Nanobody mutations against a MoaD/ThiS family protein

The surface this nanobody covers is a patch of strands and loops, with a helix at one edge, on a MoaD/ThiS family protein from a Syntrophomonadaceae bacterium.

Target sequence: MQYCDKKEKDDGMQISYRALGELKQKMNPAEGVIKTEDQLDVETLLGILGINRKDLVIMVNDHKADVGDLLRDGDRVVIIPFVVGG

Starting nanobody (VHH): QVQLVESGGGSVQAGGSLRLSCAASGNTSSLLIMGWFRQGPGKEREGVASILTDDGRTYYTDSVKGRFTISQDNAKNTIYLQMNSLKPEDTAMYFCAGIDINRIRSGRYDGYDYWGRGTQVTVSS

Folding the sequences together gives this model.
């Protein structure tokens, strides 16, 4: 019997993300969806995405967020570098 | 819709100082990030300094650290660039630019949204 039924199991959490500005050229992919069954904060999301910069503005559902803020299922995260590259 | 107007450019001798201003008008509460860019003769436009309007964090490109200071006066919707110890290589057209949080929210953001017309800075040796 294959385990393929998740009716009683939580579908997990899905977080959509989009990296803007110069991050778009350095990330692959620069937008996507992160699925997890664990609790996820902004800092951990950045780590999963391989982003290890301090010069970022993070938006969650159109509001500025802090790196310690917890994410919820369906949250939309936008990652904005405020350091300009020419 | 935001308008940005630079002022304070001009000609100075090397070692001199200038202070640039960028006045924002229109729906200025939506500006999340503002910054200064410059384009010298025969060069690509490069970022100089930027500031987050709500918490005041700043960034500078390496070539201007210690000489240039970006600041803001939120009551006047204005940012400044204090340029000290100017060098001939700082000669450029200087542009003010802004990032609109609403463009980010709509998913249409792909860089700085608003740009001024620029103000010329010329530093002679």
């Amino acid at each position: 019997m294959q385990y393929c039924d998740k009716k009683e199991k939580d579908d997990g959490m899905q977080i959509s993300y989009r990296a803007l500005g110069e991050l778009k050229q350095k990330m692959n992919p620069a937008e996507g969806v992160i699925k997890t069954e664990d609790q996820l904060d902004v800092e951990t999301l950045l780590g999963i995405l391989g982003i290890n910069r301090k010069d970022l503005v993070i938006m969650v559902n159109d509001h500025k967020a802090d790196v310690g803020d917890l994410l919820r299922d369906g949250d939309r995260v936008v990652i904005i570098p405020f350091v300009v590259g020419g | 819709q935001v308008q940005l107007v630079e002022s304070g450019g001009g000609s100075v001798q090397a070692g001199g100082s200038l202070r640039l201003s960028c006045a924002a008008s229109g729906n200025t509460s939506s500006l999340l990030i503002m910054g200064w860019f410059r384009q010298g003769p025969g060069k690509e436009r490069e970022g100089v300094a930027s500031i987050l309007t709500d918490d005041g964090r700043t960034y500078y490109t390496d070539s201007v650290k210690g000489r240039f200071t970006i600041s803001q006066d939120n009551a006047k919707n204005t940012i400044y660039l204090q340029m000290n110890s100017l060098k001939p290589e700082d000669t450029a057209m200087y542009f003010c630019a802004g990032i609109d949080i609403n463009r980010i929210r709509s998913g249409r953001y792909d860089g700085y949204d608003y740009w001024g017309r620029g103000t010329q800075v010329t530093v002679s040796s």

All structures and effects here come from computer prediction, and none has been measured in a laboratory. Residues are numbered sequentially along each chain, without an antibody numbering scheme. Each variant is built from and compared with the reference, the best design up to that point.

1. What does I99Y do in the binder's CDR3? It leaves predicted binding about the same. Ile99 has no steady contact with the target, and the larger tyrosine only grazes the target's Leu20, apparently too little to matter. The starting design remains the reference.

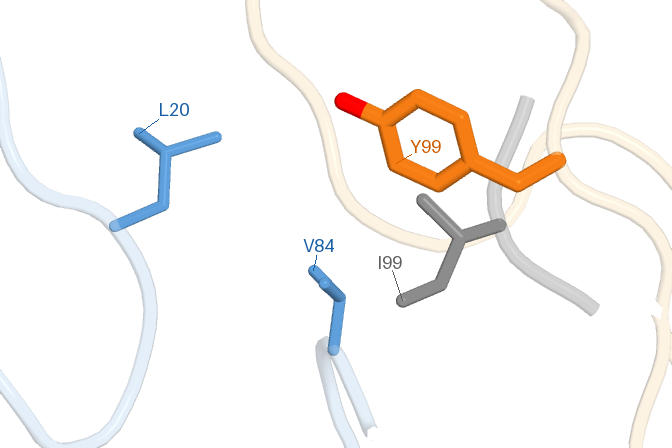
I99Y near the target's Leu20 and Val84, with the old side chain gray, the new one orange and target residues blue. In every panel, a dashed line is a polar contact in that particular model; the text goes by what most predictions agree on, which may be fewer bonds.

2. How do D54N, R57Q and Y59I fare together in CDR2? The variant underperforms in silico and is dropped. In the reference, binder Asp54 forms a salt bridge with the target's Lys64, while binder Arg57 and Tyr59 lie against the target's Phe82. The mutations remove two charges and an aromatic ring, but the new complex cannot be modelled reliably, so the cause stays open.

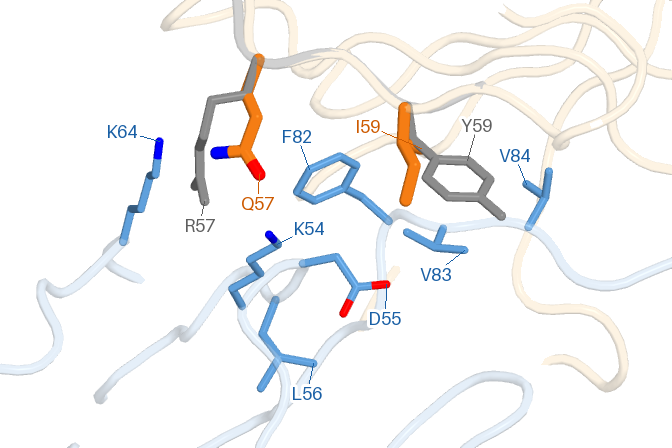
Y59I and R57Q laid onto the earlier design's pose, near the target's Lys64, Phe82 and Val83.

3. What comes of I33K in CDR1 with I104L and R105Y in CDR3? A predicted loss, so none is kept. Binder Ile33 rests on the target's Phe82, Ile104 on its Val78 and Ile80, and Arg105 hydrogen-bonds to the backbone of its Asp62. A charged lysine beside Phe82 could be costly, though the variant's placement is uncertain and no mutation can be singled out.

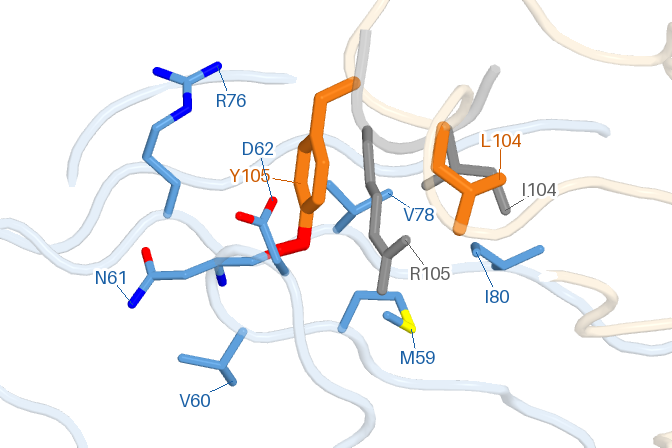
R105Y and I104L near the target's Asp62, Val78 and Ile80.

4. How does Y59M, in CDR2, compare? It is predicted to improve binding and becomes the reference. The tyrosine sits against the target's Phe82 and Val83; the methionine meets Phe82 and Val84 in a shifted pose. Binder Arg57 gains a hydrogen bond to the backbone of the target's Leu56, although binder Asp110 loses its salt bridge with the target's Lys24. A flexible, nonpolar side chain may settle along this hydrophobic tail more easily than a rigid ring.

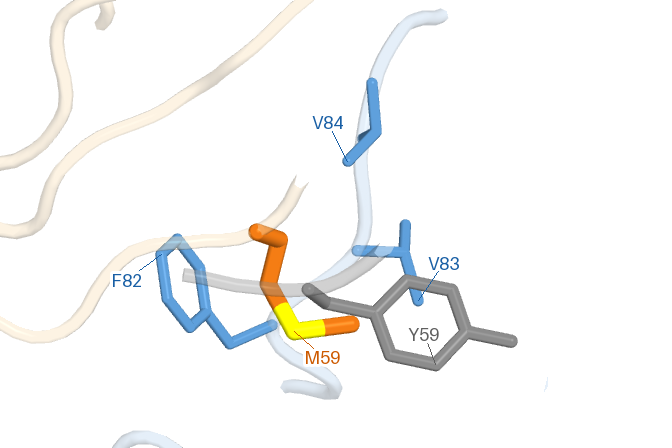
Y59M beside the target's Phe82, Val83 and Val84.

5. What happens with S50G and D54E in CDR2 plus I101S in CDR3? They are predicted to impair binding, and the reference stands. Binder Ser50 only brushes the target's tail, Asp54 pairs with the target's Lys64, and Ile101 leans on the target's Met59. Serine offers that methionine little nonpolar surface, which is one possible explanation, but the variant yields no dependable pose to check.

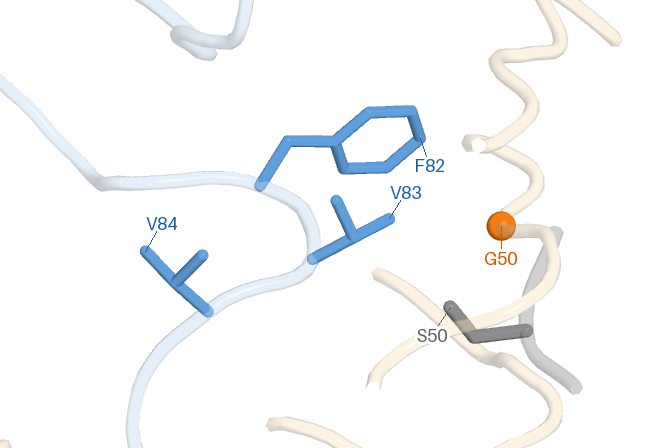
S50G near the target's Phe82, Val83 and Val84.

6. What is the effect of L52P and D55E in CDR2 with I99Y and R108G in CDR3? This variant outperforms the reference in silico, and all four carry forward. Binder Pro52 keeps leucine's contacts with the target's Val57 and Phe82, and Glu55 keeps the salt bridge to its Lys64, although binder Asp54 loses its own. Tyr99 now reaches the target's Ile80, while Gly108 gives up a faint touch on Leu20. In CDR1, Leu32 and Ile33 gain contacts with the target's Val57, and Leu32 with its Met59 too. Broader hydrophobic packing may explain the gain, which belongs to the set as a whole.

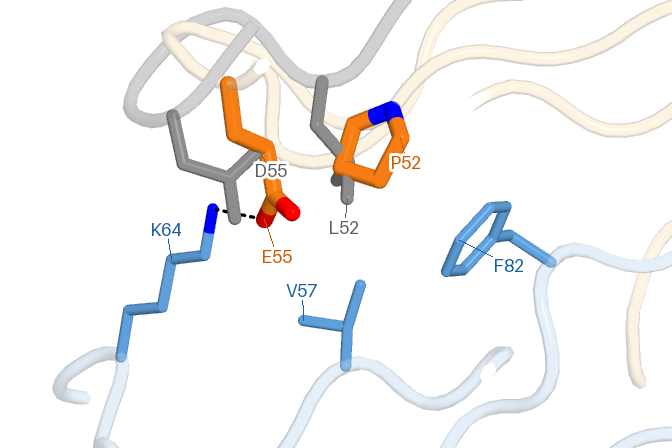
L52P and D55E beside the target's Val57, Lys64 and Phe82.

7. What does I101E do in CDR3? It brings a large predicted loss and is discarded. The isoleucine lies on the target's Met59, and with glutamate the complex has no trustworthy model. A negative charge probably suits neither that nonpolar methionine nor the target's nearby Asp62.

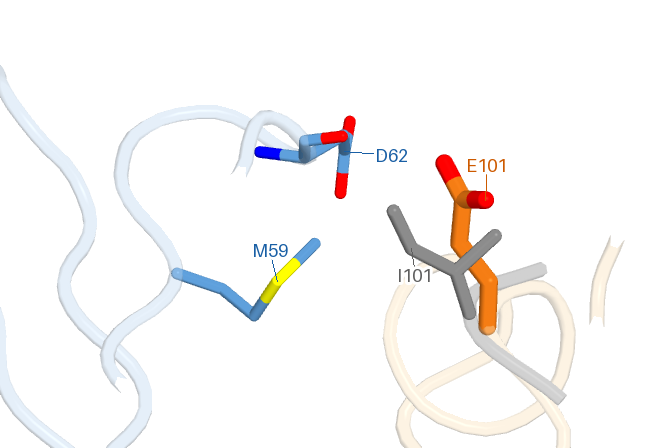
I101E near the target's Met59 and Asp62.

8. What if P52L and E55D restore two original CDR2 residues, alongside I101L and Y109T in CDR3? The combination is predicted to diminish binding and is set aside. Both restored residues keep their partners, but Leu101 hardly reaches the target's Met59, and Thr109 adds only a light touch on its Leu20. Binder Leu32 also leaves the target's Val57 and Met59. Thinner packing there may outweigh the return of binder Asp54's salt bridge.

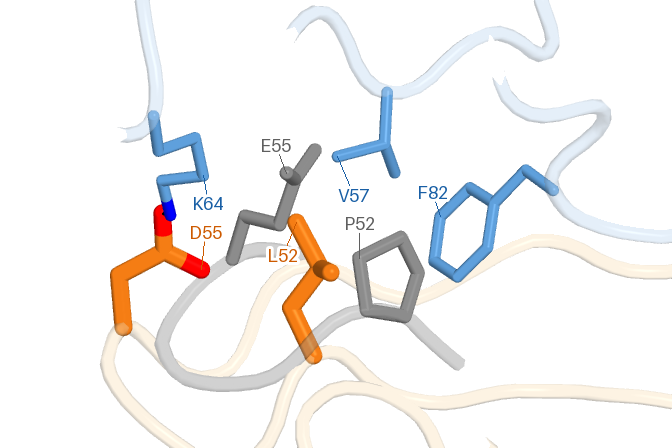
P52L and E55D beside the target's Val57, Lys64 and Phe82.

9. How does I101Y fare in CDR3? It is predicted to boost binding and joins the reference. Where isoleucine packs only against the target's Met59, tyrosine spans Met59, Asp62, Val78 and Ile80 and hydrogen-bonds to Asp62. Binder Arg105 also gains a salt bridge with that aspartate. A broad ring with a polar tip seems well matched to a hydrophobic patch with an acidic rim.

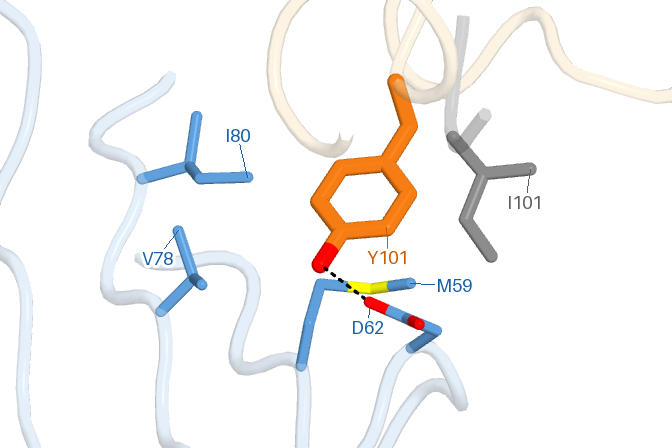
I101Y among the target's Met59, Asp62, Val78 and Ile80.

10. What follows from G111L, further along CDR3? The result is a predicted loss, so glycine stays. Gly111 has no steady target contact, and leucine adds one with the target's Gly21. However, neighboring binder Asp110 loses both its packing on the target's Leu20 and its hydrogen bond to the Gly21 backbone. The small, flexible glycine may be what lets Asp110 sit there.

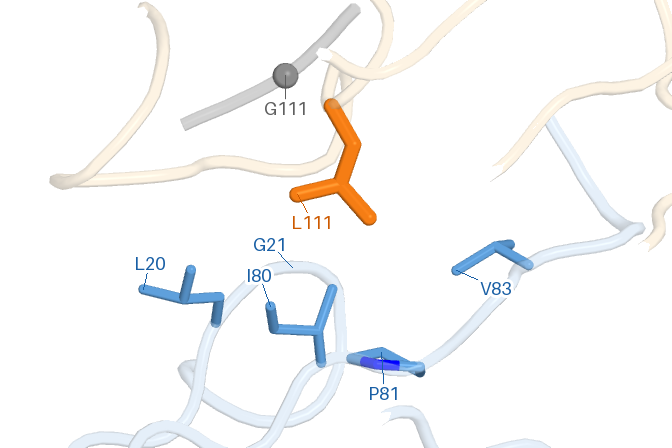
G111L near the target's Leu20, Gly21 and Pro81.

11. What does Y101A change in CDR3? It underperforms in silico, and Tyr101 is retained. Alanine holds none of the tyrosine's contacts with the target's Met59, Asp62, Val78 and Ile80. Binder Ile104 picks up Val78 and Ile80, but that apparently cannot replace the ring and its hydrogen bond.

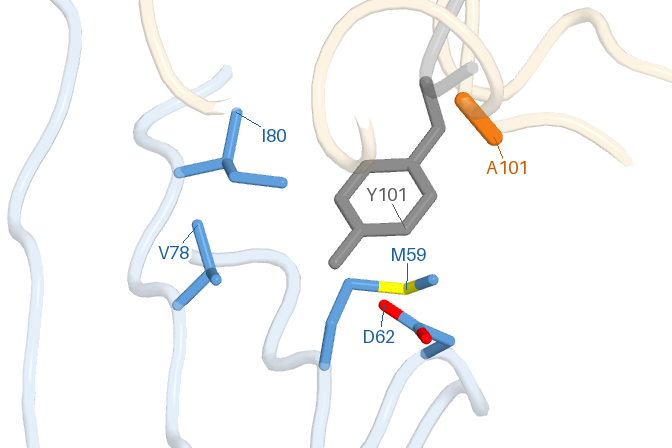
Y101A near the target's Met59, Asp62, Val78 and Ile80.

12. How do N102A, R103A and D113H fare together in CDR3? They give a predicted gain and form the new reference. None of these positions contacts the target steadily before or after, and binder Arg105 even loses its salt bridge with the target's Asp62. The contacts do not explain this result; an effect on the loop's own shape is only a guess.

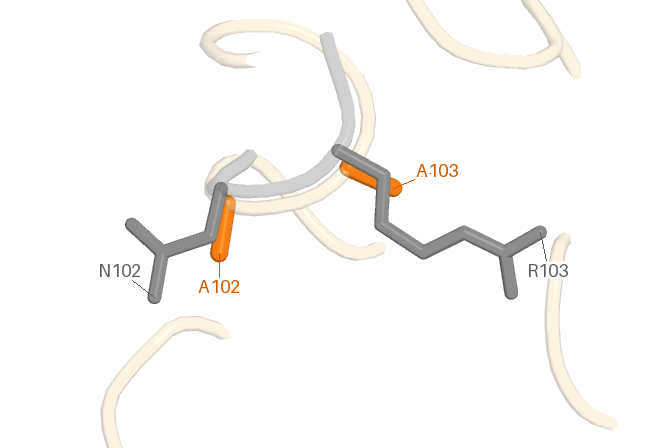
N102A and R103A, with no target residue close enough to be drawn.

13. What comes of L32N in CDR1 with Y99D, R105M and D110G in CDR3? They are predicted to impair binding severely and are dropped. In the reference, binder Leu32 covers the target's Val57 and Met59, Tyr99 meets its Ile80, and Arg105 its Asp62. Binder Asp110 touches the target's Leu20 and Gly21 and again pairs with Lys24. Putting polar groups on hydrophobic spots while removing Asp110's side chain could cost several anchors at once, but no reliable pose shows which.

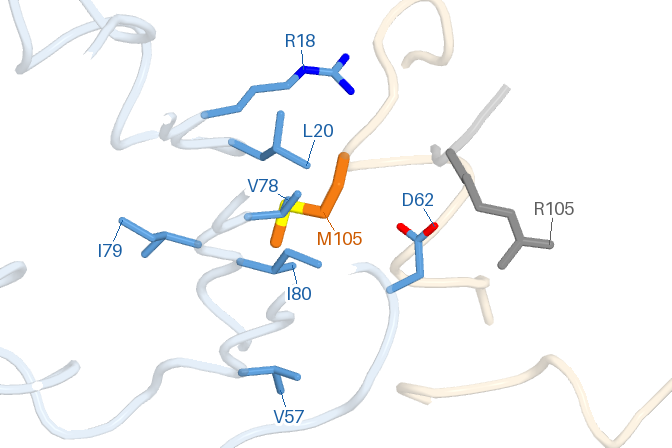
R105M laid onto the earlier design's pose, with the target's Asp62, Val78 and Ile80.

14. What about R105H alone in CDR3? This variant underperforms the reference in silico, so arginine stays. Arg105 lies against the target's Asp62, and histidine hydrogen-bonds to it instead. The contacts alone give no clear reason for the loss, though a long, positive side chain may suit this acidic spot better than a short, mostly neutral one.

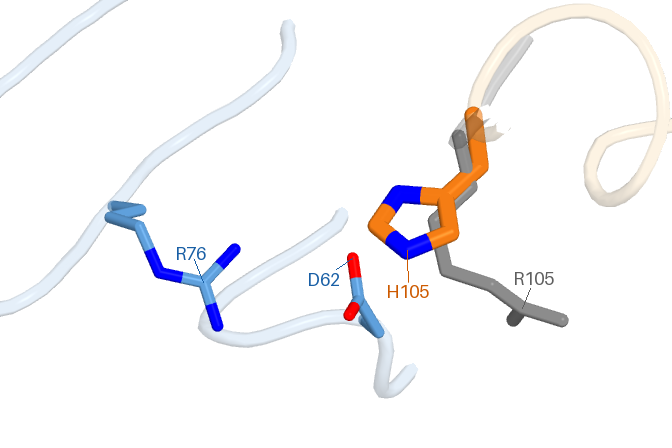
R105H near the target's Asp62 and Arg76.

15. What is the effect of P52V in CDR2 with Y99F and Y101T in CDR3? The predicted loss is large, and none is kept. Binder Val52 preserves the contacts with the target's Val57 and Phe82, and Phe99 keeps Ile80 while adding Leu20. Thr101, though, only skims the target's Met59 and loses Asp62 and Ile80. That echoes Y101A, but binder Thr53 and Asp110 also lose hydrogen bonds, so the cause may be shared.

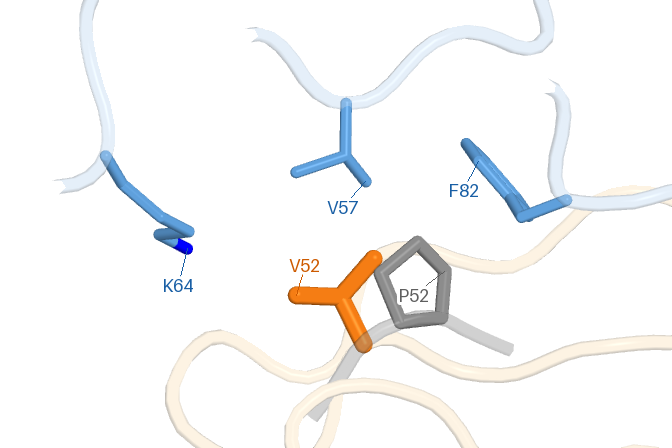
P52V beside the target's Val57, Lys64 and Phe82.

16. How does L32H in CDR1 fare with Y101F, I104V and D110I in CDR3? The set is predicted to diminish binding sharply, leaving the reference unchanged. Phenylalanine lacks the hydroxyl that binder Tyr101 offers the target's Asp62, and isoleucine cannot replace binder Asp110's salt bridge to Lys24. Binder Leu32, on the target's Val57 and Met59, becomes more polar, and Ile104, now on its Leu20, shrinks. The variant cannot be placed with confidence, so these remain suspects only.

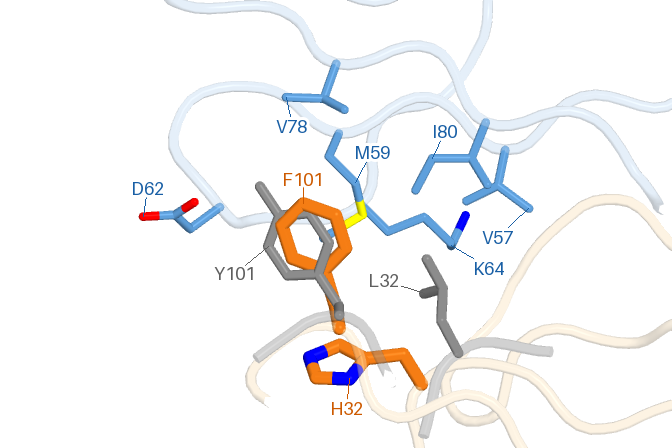
Y101F and L32H near the target's Val57, Met59, Asp62 and Ile80.

17. What does R57F do in CDR2? It underperforms in silico by a wide margin, and arginine is retained. Binder Arg57 rests on the target's Phe82 and hydrogen-bonds to the backbone of its Lys54 and Leu56. Phenylalanine packs against Phe82 and Lys54 but cannot make those bonds. Binder Leu32 and Pro52 also leave the target's Val57, and Ser50 loses its hydrogen bond to the Phe82 backbone. The arginine's bonds probably help hold this side of the interface in place.

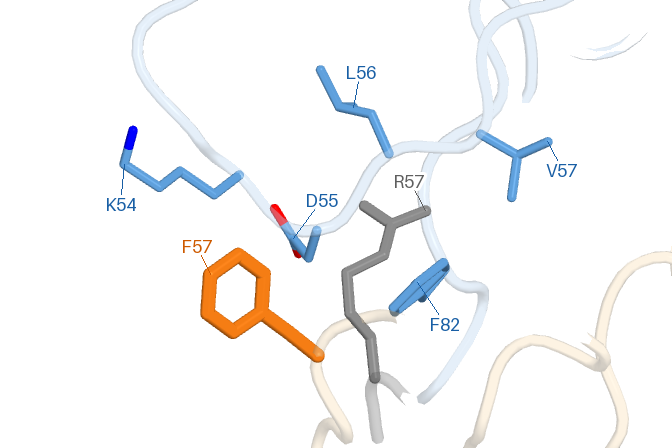
R57F near the target's Lys54, Leu56, Val57 and Phe82.

The best design overall is variant 12, which carries L52P, D55E, Y59M, I99Y, I101Y, N102A, R103A, R108G and D113H. It far outperforms the starting nanobody in silico, and its interface is modelled with confidence.

Final sequence: QVQLVESGGGSVQAGGSLRLSCAASGNTSSLLIMGWFRQGPGKEREGVASIPTDEGRTMYTDSVKGRFTISQDNAKNTIYLQMNSLKPEDTAMYFCAGYDYAAIRSGGYDGYHYWGRGTQVTVSS

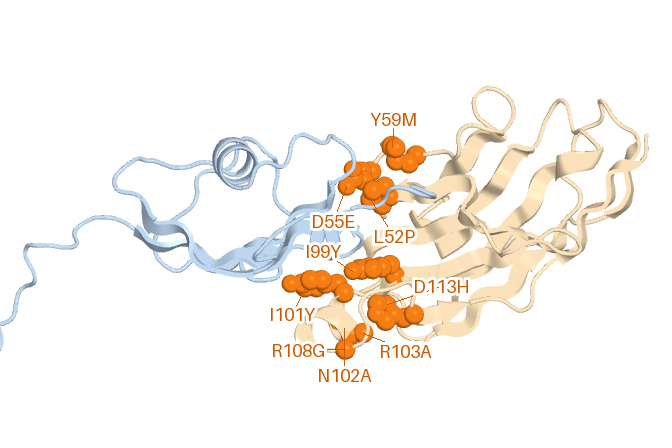
The whole final complex, with the target pale blue, the binder pale orange and side chains that differ from the start as orange spheres.

What does this target want from a binder? The predictions favor nonpolar cover over its Val57, Met59, Ile80 and Phe82, with polar partners around the edge. Single mutations give the clearest guidance: tyrosine at binder position 101 to span the hydrophobic patch and reach the target's Asp62, methionine at 59 along the target's tail, arginine at 57 for backbone hydrogen bonds, arginine at 105 beside Asp62, and glycine at 111. Less directly, the models favor nonpolar binder residues at 32, 33 and 52, a ring at 99, and acidic residues at 55 and 110 facing the target's Lys64 and Lys24.

The predictions disfavor a small or acidic side chain at binder position 101, histidine at 105, leucine at 111 and phenylalanine at 57. At those last two positions, added packing comes with lost hydrogen bonds and weaker predicted binding, so a new contact is best judged together with what it displaces.